Mutations in a nanobody directed at 2,4-dihydroxyhept-2-ene-1,7-dioic acid aldolase

The starting design is a 118-residue nanobody that sits against a mostly helical surface of 2,4-dihydroxyhept-2-ene-1,7-dioic acid aldolase from Alphaproteobacteria, possibly a single domain of it. All structures and outcomes here are computed rather than measured, and real binding may differ.

Target sequence: MNRLITRGAVTTPTASRYLTQLCKHFAHKIPVEYGANSGRADFPGGSCHFDADDATLSLRLEADSEQSLQHIKAVVEDHLVRFGWRESLNITWESR

Starting nanobody: EVQLVESGGGLVQPGGSLRLSCAASGFTISDYYMSWVRQAPGKGLEWIGRIYFRGITLYNPSLKSLVTISRDNSKNTLYLQMNSLRAEDTATYYCARNDELTPDFDYWGQGTTVTVSS

In silico complex, binder last:
């Protein structure tokens, strides 16, 4: 089984706030560890690592299958867009 | 109360197309992840696909070319379009409500039966 990885980024001056919001929300049902500028959420079939600096929220998704990868991607996008409703957030994902 | 009611099943010839509907009540369909699942006679459940908050869809890879999931939020209704149907697509088709973070389904419809036969 191949491990699949993709990376994404969002330009925002409030990256640490979004990181905290995402991690707090996910922690309701899945294992999460986080601080102000980094975090990790463990989803069924994979994980998402978060890194925040003063300009960028960086995302690194790992998954055991393409289906799991796309699922985690969709979940993270859904919640980030909802939390960032006041901004027009655009997540740029690298091609694999 | 939460209810999911599927409709649109019936008899269809091989190569035909069919659109199934799932009318939801007791909750707003766009606030949940929603799935279509099927069960052929004598077989286990087979996940077809899921629609996410923003309308992105993911599909079982073996069915991806044959199906399209959509929804109409103003009608609180989920749809499954099936094309190029084959005898092996004969099954009871269910819509189900997903949890957003786990693979669990908390509500199911009663199902609608599709029979593909000449």

Numbering is sequential along each chain and follows no antibody scheme. In CDR1, Tyr33 hydrogen-bonds to target Asp78. In CDR2, Tyr52 hydrogen-bonds to target His71, Phe53 rests against target Asp78, His79 and Arg82, and Arg54 pairs with target Glu77. In CDR3, Asp99 pairs with target Lys29, Glu100 hydrogen-bonds to target His25 and His79, and Leu101 lies against target Phe26 and Lys29.

1. Computed against the starting design, Phe53Trp is positive for binding. Tryptophan keeps the backbone hydrogen bond to target Asp78 and covers the same target residues, Asp78, His79 and Arg82. Binder Glu100 settles against target His79, while binder Ser30 loses its backbone bond to target Arg82. The larger ring probably fills this surface more fully. This design becomes the running best.

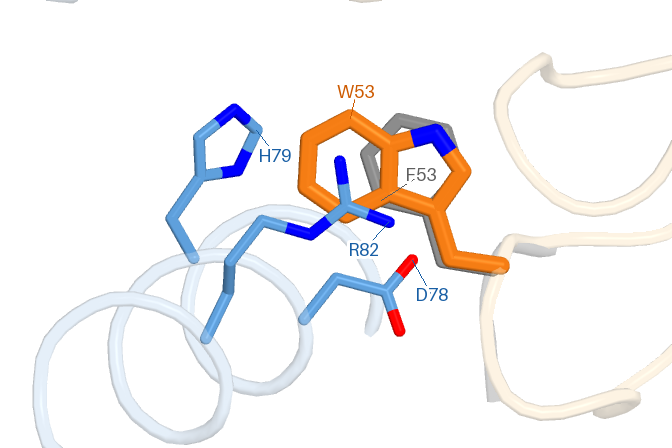
Phe53Trp, with the old side chain in gray, the new one in orange, and target Asp78, His79 and Arg82 in blue. These views use one predicted model apiece and draw its polar contacts as dashes; only those that persist from model to model count as bonds in the text.

2. In this binder, Leu58His sharply reduces predicted binding. Leucine lies against target Gln67, Gln70 and His71, whereas histidine only grazes target Gln70 and Ala74. Binder Arg50 gains a hydrogen bond to target His71, but binder Tyr59 loses its backbone bond to target Gln67. A flat, polar ring appears to fit less well than an aliphatic chain. Leu58 stays.

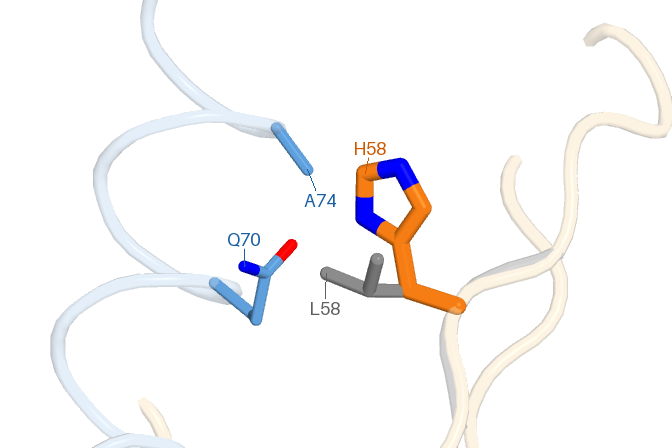
Leu58His near target Gln70 and Ala74, with the old binder overlaid on the new pose.

3. The Glu100Asp design is compared with the running best, and its predicted binding is about equivalent. Aspartate retains the hydrogen bonds to target His25 and His79, suggesting that the shorter acid still reaches far enough. The backbone bond from binder Tyr59 to target Gln67 disappears at little apparent cost. The mutation is not carried forward.

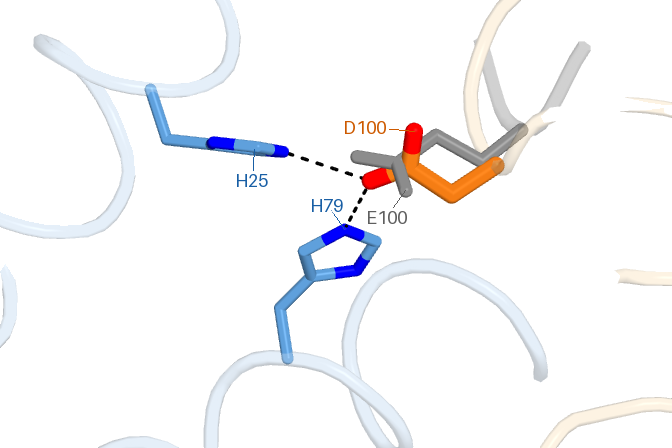
Glu100Asp beside target His25 and His79.

4. With Arg54Lys + Tyr59Trp + Leu101Ile + Pro103Asn installed, the nanobody is expected to be a far inferior binder. Lys54 keeps the salt bridge to target Glu77 but gives up arginine's contacts with target Asp78 and Val81. Binder residues 58 and 59 release target Gln67, and binder Glu100 loses its hydrogen bonds to target His25 and His79. These losses seem to outweigh the new contacts of Ile101 with target His25 and Ile30 and of Asn103 with target His71. The set is dropped.

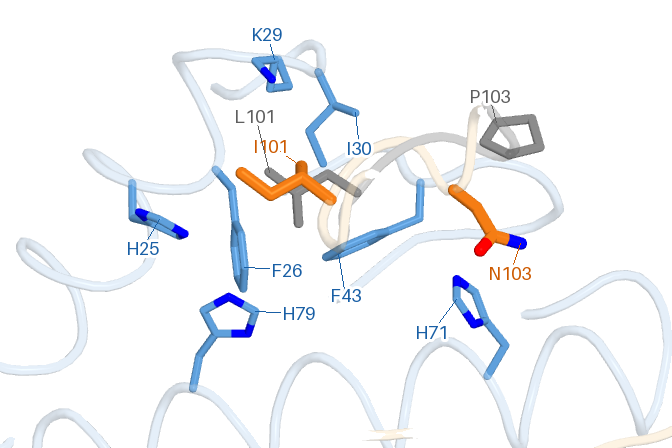
Leu101Ile and Pro103Asn with target His25, Phe26, Lys29, Ile30 and His71.

5. Computed against the running best, Tyr33His + Tyr52Pro + Leu58Tyr + Leu101Ile is strongly negative for binding. The nanobody can no longer be placed reliably, so its new contacts are unknown. The replaced tyrosines hydrogen-bond to target Asp78 and His71, and proline may also distort CDR2, but no single mutation can be blamed. None is kept.

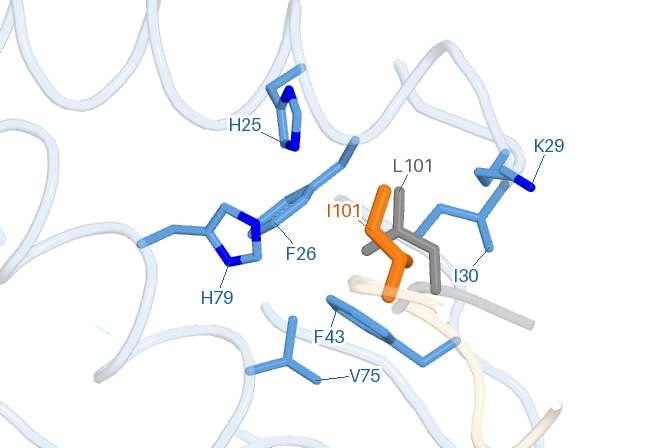
Leu101Ile among target His25, Phe26, Lys29, Ile30 and Phe43.

6. In this binder, Asp31Thr + Tyr33Trp + Leu101Phe + Thr102Ser greatly reduces modelled binding, leaving no dependable picture of the complex. In the running best, Asp31 and Thr102 only brush the target, while Tyr33 fits against target Val75 and Asp78 and Leu101 against target Phe26 and Lys29. Bulkier side chains may crowd these closer contacts. The running best stands.

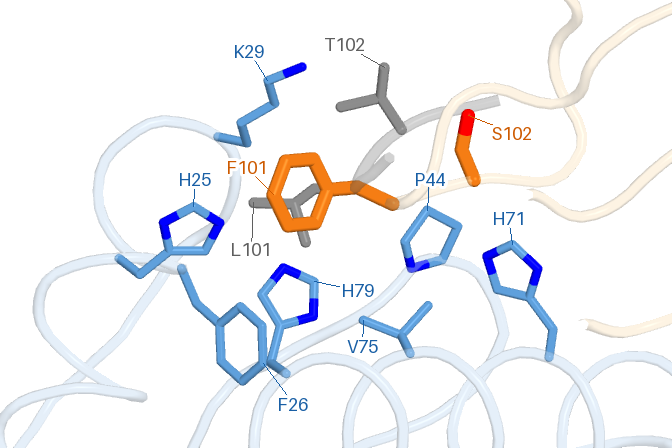
Leu101Phe and Thr102Ser near target Phe26, Lys29 and Pro44.

7. The Tyr52Arg + Arg54Ser + Tyr59Asn design is predicted to bind worse than the running best. Arg52 gives up target His71 and takes over the salt bridges to target Glu77 and Asp78, while Ser54 and Asn59 make no lasting contact. Binder Tyr33 gains bonds to the backbone of target Ala74 and Val75, but Trp53 loses its bond to target Asp78 and Leu58 leaves target Gln67 and Gln70. Relocating the positive charge apparently fails to offset these losses, and the design is set aside.

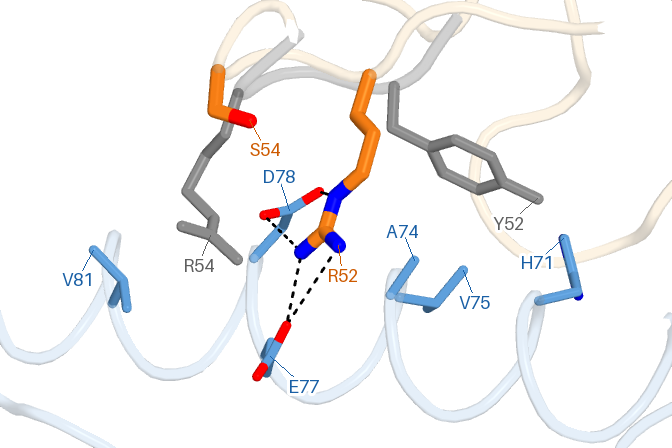
Tyr52Arg and Arg54Ser with target His71, Ala74, Glu77 and Asp78.

8. With Tyr33Phe + Tyr52Phe + Tyr59Asp installed, the prediction is a much poorer binder whose position is uncertain. Phenylalanine preserves each ring but lacks the hydroxyl for bonding to target Asp78 or His71. That may explain the result, although Asp59 also adds negative charge to a loop facing an acidic helix. The tyrosines remain.

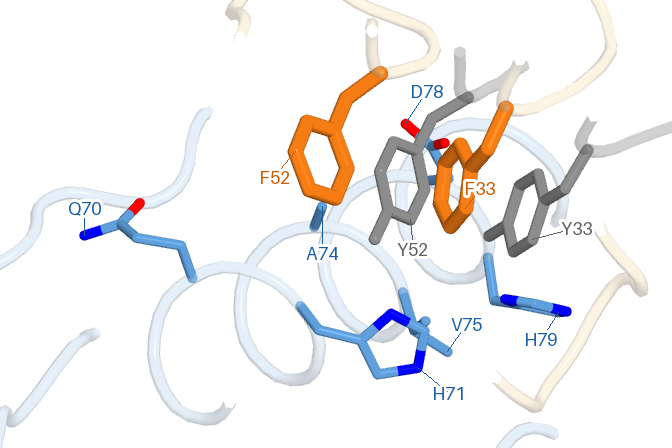
Tyr52Phe and Tyr33Phe facing target His71, Ala74, Val75 and Asp78.

9. Computed against the running best, Leu101Ile is essentially flat for binding. Isoleucine keeps leucine's contacts with target Phe26 and Lys29, adds target His25, Ile30 and Phe43, and makes a backbone hydrogen bond to target His71. Binder Thr102 and Pro103 also gain contact. However, Glu100 loses its bond to target His25, and Leu58 and Tyr59 leave target Gln67, so gains and losses may cancel. The running best is unchanged.

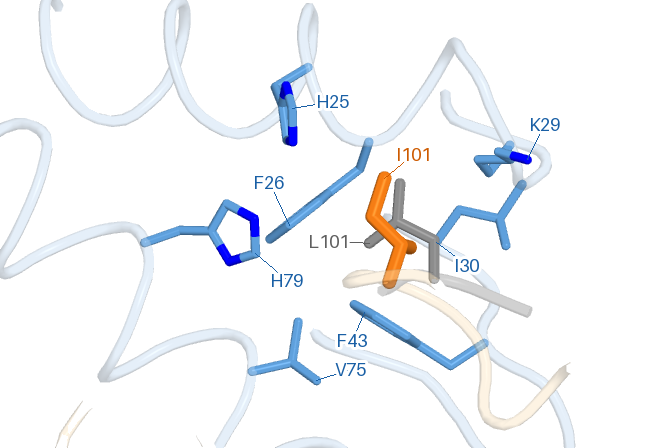
Leu101Ile with target His25, Phe26, Lys29, Ile30 and Phe43.

10. In this binder, Tyr33His + Arg50Thr + Leu101Tyr severely reduces expected binding. No trustworthy arrangement emerges, so the cause is open. Histidine may not reproduce the bond from Tyr33 to target Asp78, and tyrosine may be too large for leucine's place beside target Phe26. Arg50, which skims target His71, could also matter. All three mutations are discarded.

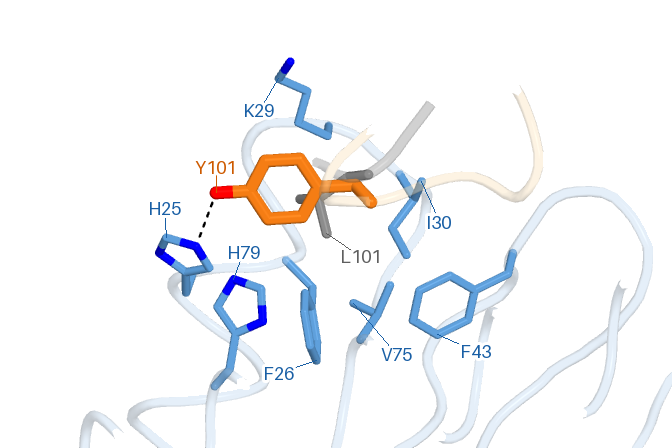
Leu101Tyr near target Phe26, Lys29, Ile30 and Phe43.

11. The Trp53His design is set against the running best, and its computed binding is far worse. This mutation alone leaves the nanobody without a well-defined position. Histidine is smaller and more polar than tryptophan or phenylalanine, which suggests that the surface formed by target Asp78, His79 and Arg82 favors a broad, largely nonpolar ring. Trp53 is retained.

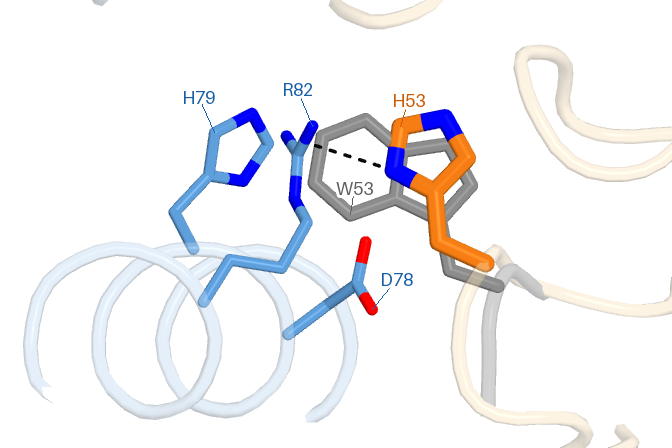
Trp53His beside target Asp78, His79 and Arg82.

12. With Ser30Gln + Arg50Tyr + Trp53Tyr + Ile56His installed, the nanobody is predicted to be a far weaker binder, and its contacts cannot be assigned. Ser30, Arg50 and Ile56 make only glancing contact with target Arg82, His71 and Glu77, respectively. Replacing the closely engaged Trp53 is a plausible cause, but is not isolated here. The set is not adopted.

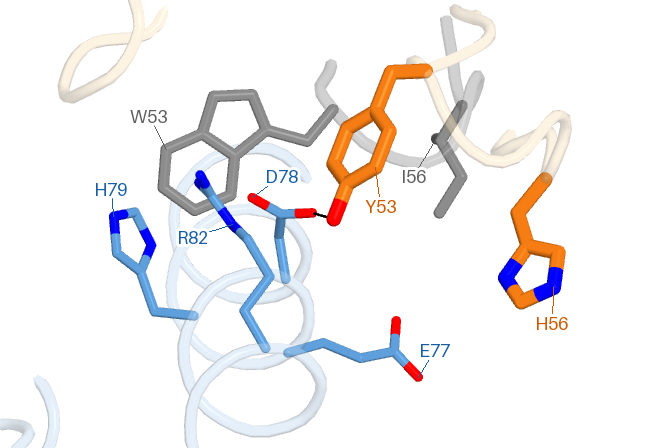
Trp53Tyr and Ile56His with target Glu77, Asp78, His79 and Arg82.

13. Computed against the running best, Glu100His is negative for binding. Histidine still bonds to target His25 and leans on target His79, but loses the hydrogen bond to the latter. Binder Tyr59 also releases target Gln67. A carboxylate, from either glutamate or aspartate, seems better suited to bridging the target histidines. Glu100 stays.

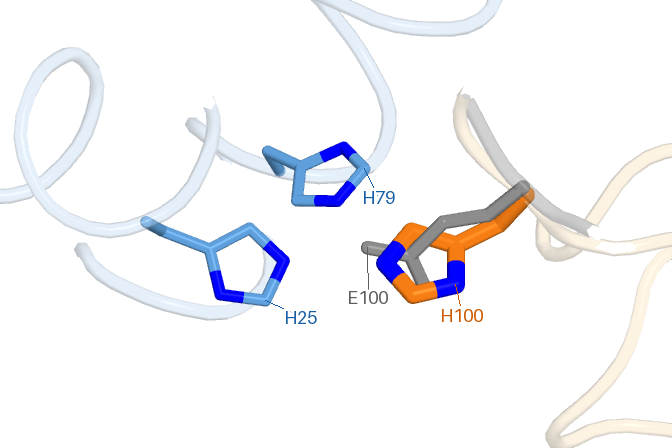
Glu100His beside target His25 and His79.

14. In this binder, Trp53Tyr + Glu100Asp + Thr102Ser greatly reduces predicted binding. Tyr53 holds target Asp78 and Arg82 but no longer covers target His79. Asp100 preserves glutamate's bonds, and Ser102 loses a faint contact with target Pro44. Elsewhere, binder Arg54, Leu58 and Tyr59 lose interactions with target Asp78, Gln70 and Gln67, respectively. Since Glu100Asp alone is neutral, suspicion falls on the other mutations, especially Trp53Tyr. The running best stands.

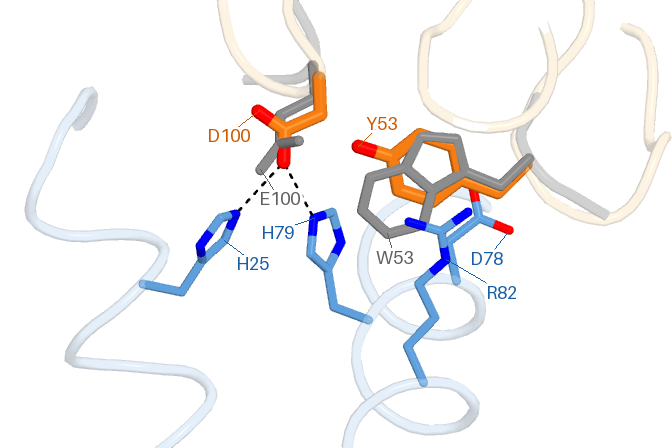
Trp53Tyr and Glu100Asp with target His25, Asp78, His79 and Arg82.

15. The Arg50Phe design is compared with the running best, and its modelled binding is much worse, with no reliable placement on the target. Arginine only brushes target His71, so direct contacts do not explain the size of the loss. It may support neighboring binder residues or complement the acidic helix at a distance. Arg50 is kept.

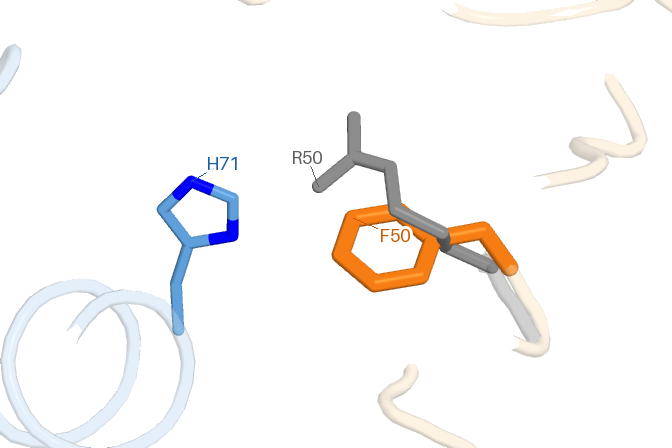
Arg50Phe near target His71, with the variant overlaid on the earlier design's pose.

16. With Leu58Ile + Asn98Asp + Leu101Ile installed, the nanobody is expected to be a superior binder. Ile101 again adds target His25, Ile30 and Phe43 and the backbone bond to target His71. Ile58 keeps target Gln70 from leucine's wider footprint, and residue 98 has no persistent contact before or after. Binder Asp104 gains a salt bridge to target Lys29 and Thr102 settles against target Pro44, while Tyr59 and Glu100 lose bonds to target Gln67 and His79, respectively. Leu101Ile alone is neutral, so the gain appears to need at least one companion mutation. This design becomes the running best.

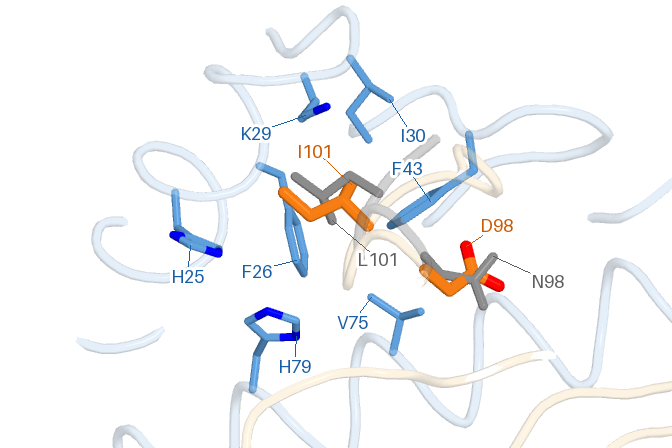
Leu101Ile and Asn98Asp with target His25, Phe26, Lys29, Ile30 and Phe43.

17. Computed against the new running best, Tyr33Phe + Tyr52Ala + Ile101Leu is strongly negative for binding. The complex is too uncertain to read. The mutations remove the hydroxyl facing target Asp78, the ring against target His71 and Ala74, and the isoleucine beside target Phe26. Leucine is tolerated at 101 in earlier designs, making the tyrosine changes the likelier cause. None is carried forward.

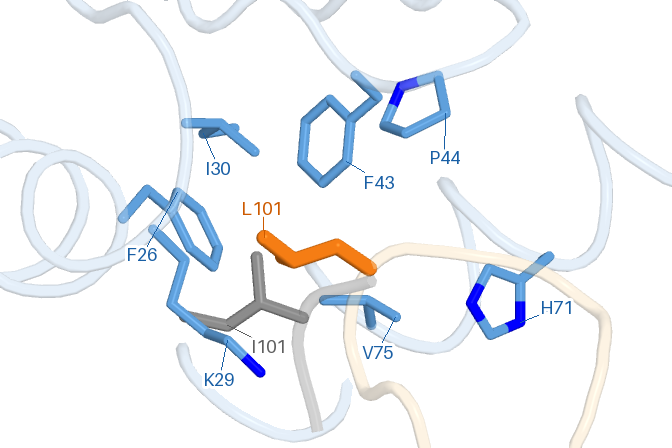
Ile101Leu among target Phe26, Lys29, Ile30, Phe43 and His71.

18. In this binder, Ile29Leu + Ile56Thr + Asp99Gly + Glu100Asp boosts predicted binding. Asp100 bonds to target His25 and His79, where glutamate in the running best bonds only to the former. Gly99 gives up the salt bridge to target Lys29, and binder Arg54 trades its salt bridge with target Asp78 for simple packing. Binder residue 29 stays clear of the interface, and residue 56 shifts its light contact from target Glu77 to Ala74. Glycine may help the loop seat Asp100, but the contributions cannot be separated. All four mutations are kept.

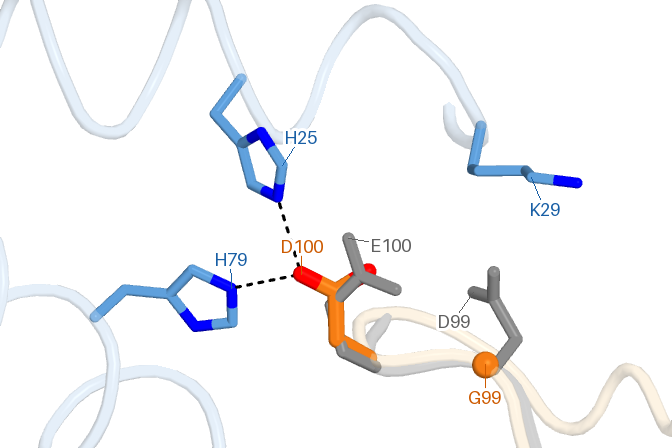
Glu100Asp and Asp99Gly near target His25, Lys29 and His79.

Design 18 is the best overall, carrying Ile29Leu + Phe53Trp + Ile56Thr + Leu58Ile + Asn98Asp + Asp99Gly + Glu100Asp + Leu101Ile. It is predicted to bind far better than the start, with a confidently modelled interface.

Final nanobody: EVQLVESGGGLVQPGGSLRLSCAASGFTLSDYYMSWVRQAPGKGLEWIGRIYWRGTTIYNPSLKSLVTISRDNSKNTLYLQMNSLRAEDTATYYCARDGDITPDFDYWGQGTTVTVSS

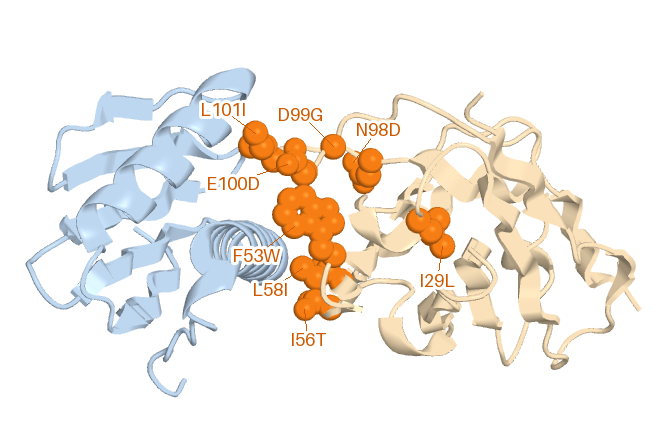
The final complex, with the target in pale blue, the binder in pale orange and side chains that differ from the start as orange spheres.

Against this target, the predictions favor aromatic side chains along the helix bearing target His71, Asp78 and Arg82. Tryptophan does best at binder position 53, and hydrogen-bonding tyrosines appear preferred at 33 and 52, although these are only ever changed alongside other residues. Arginines at binder positions 50 and 54 and an aliphatic residue at 58 complete this face.

In CDR3, the predictions favor an acid at 100 for target His25 and His79, and a branched aliphatic residue at 101 beside target Phe26 and Lys29. In the final model, binder Asp31 and Asp104 also pair with target Arg82 and Lys29, respectively. The predictions disfavor histidine at binder positions 53, 58 or 100 and phenylalanine at 50. Tyrosine at 53 and aromatic rings at 101 also fare poorly, though that evidence comes only from combined mutations.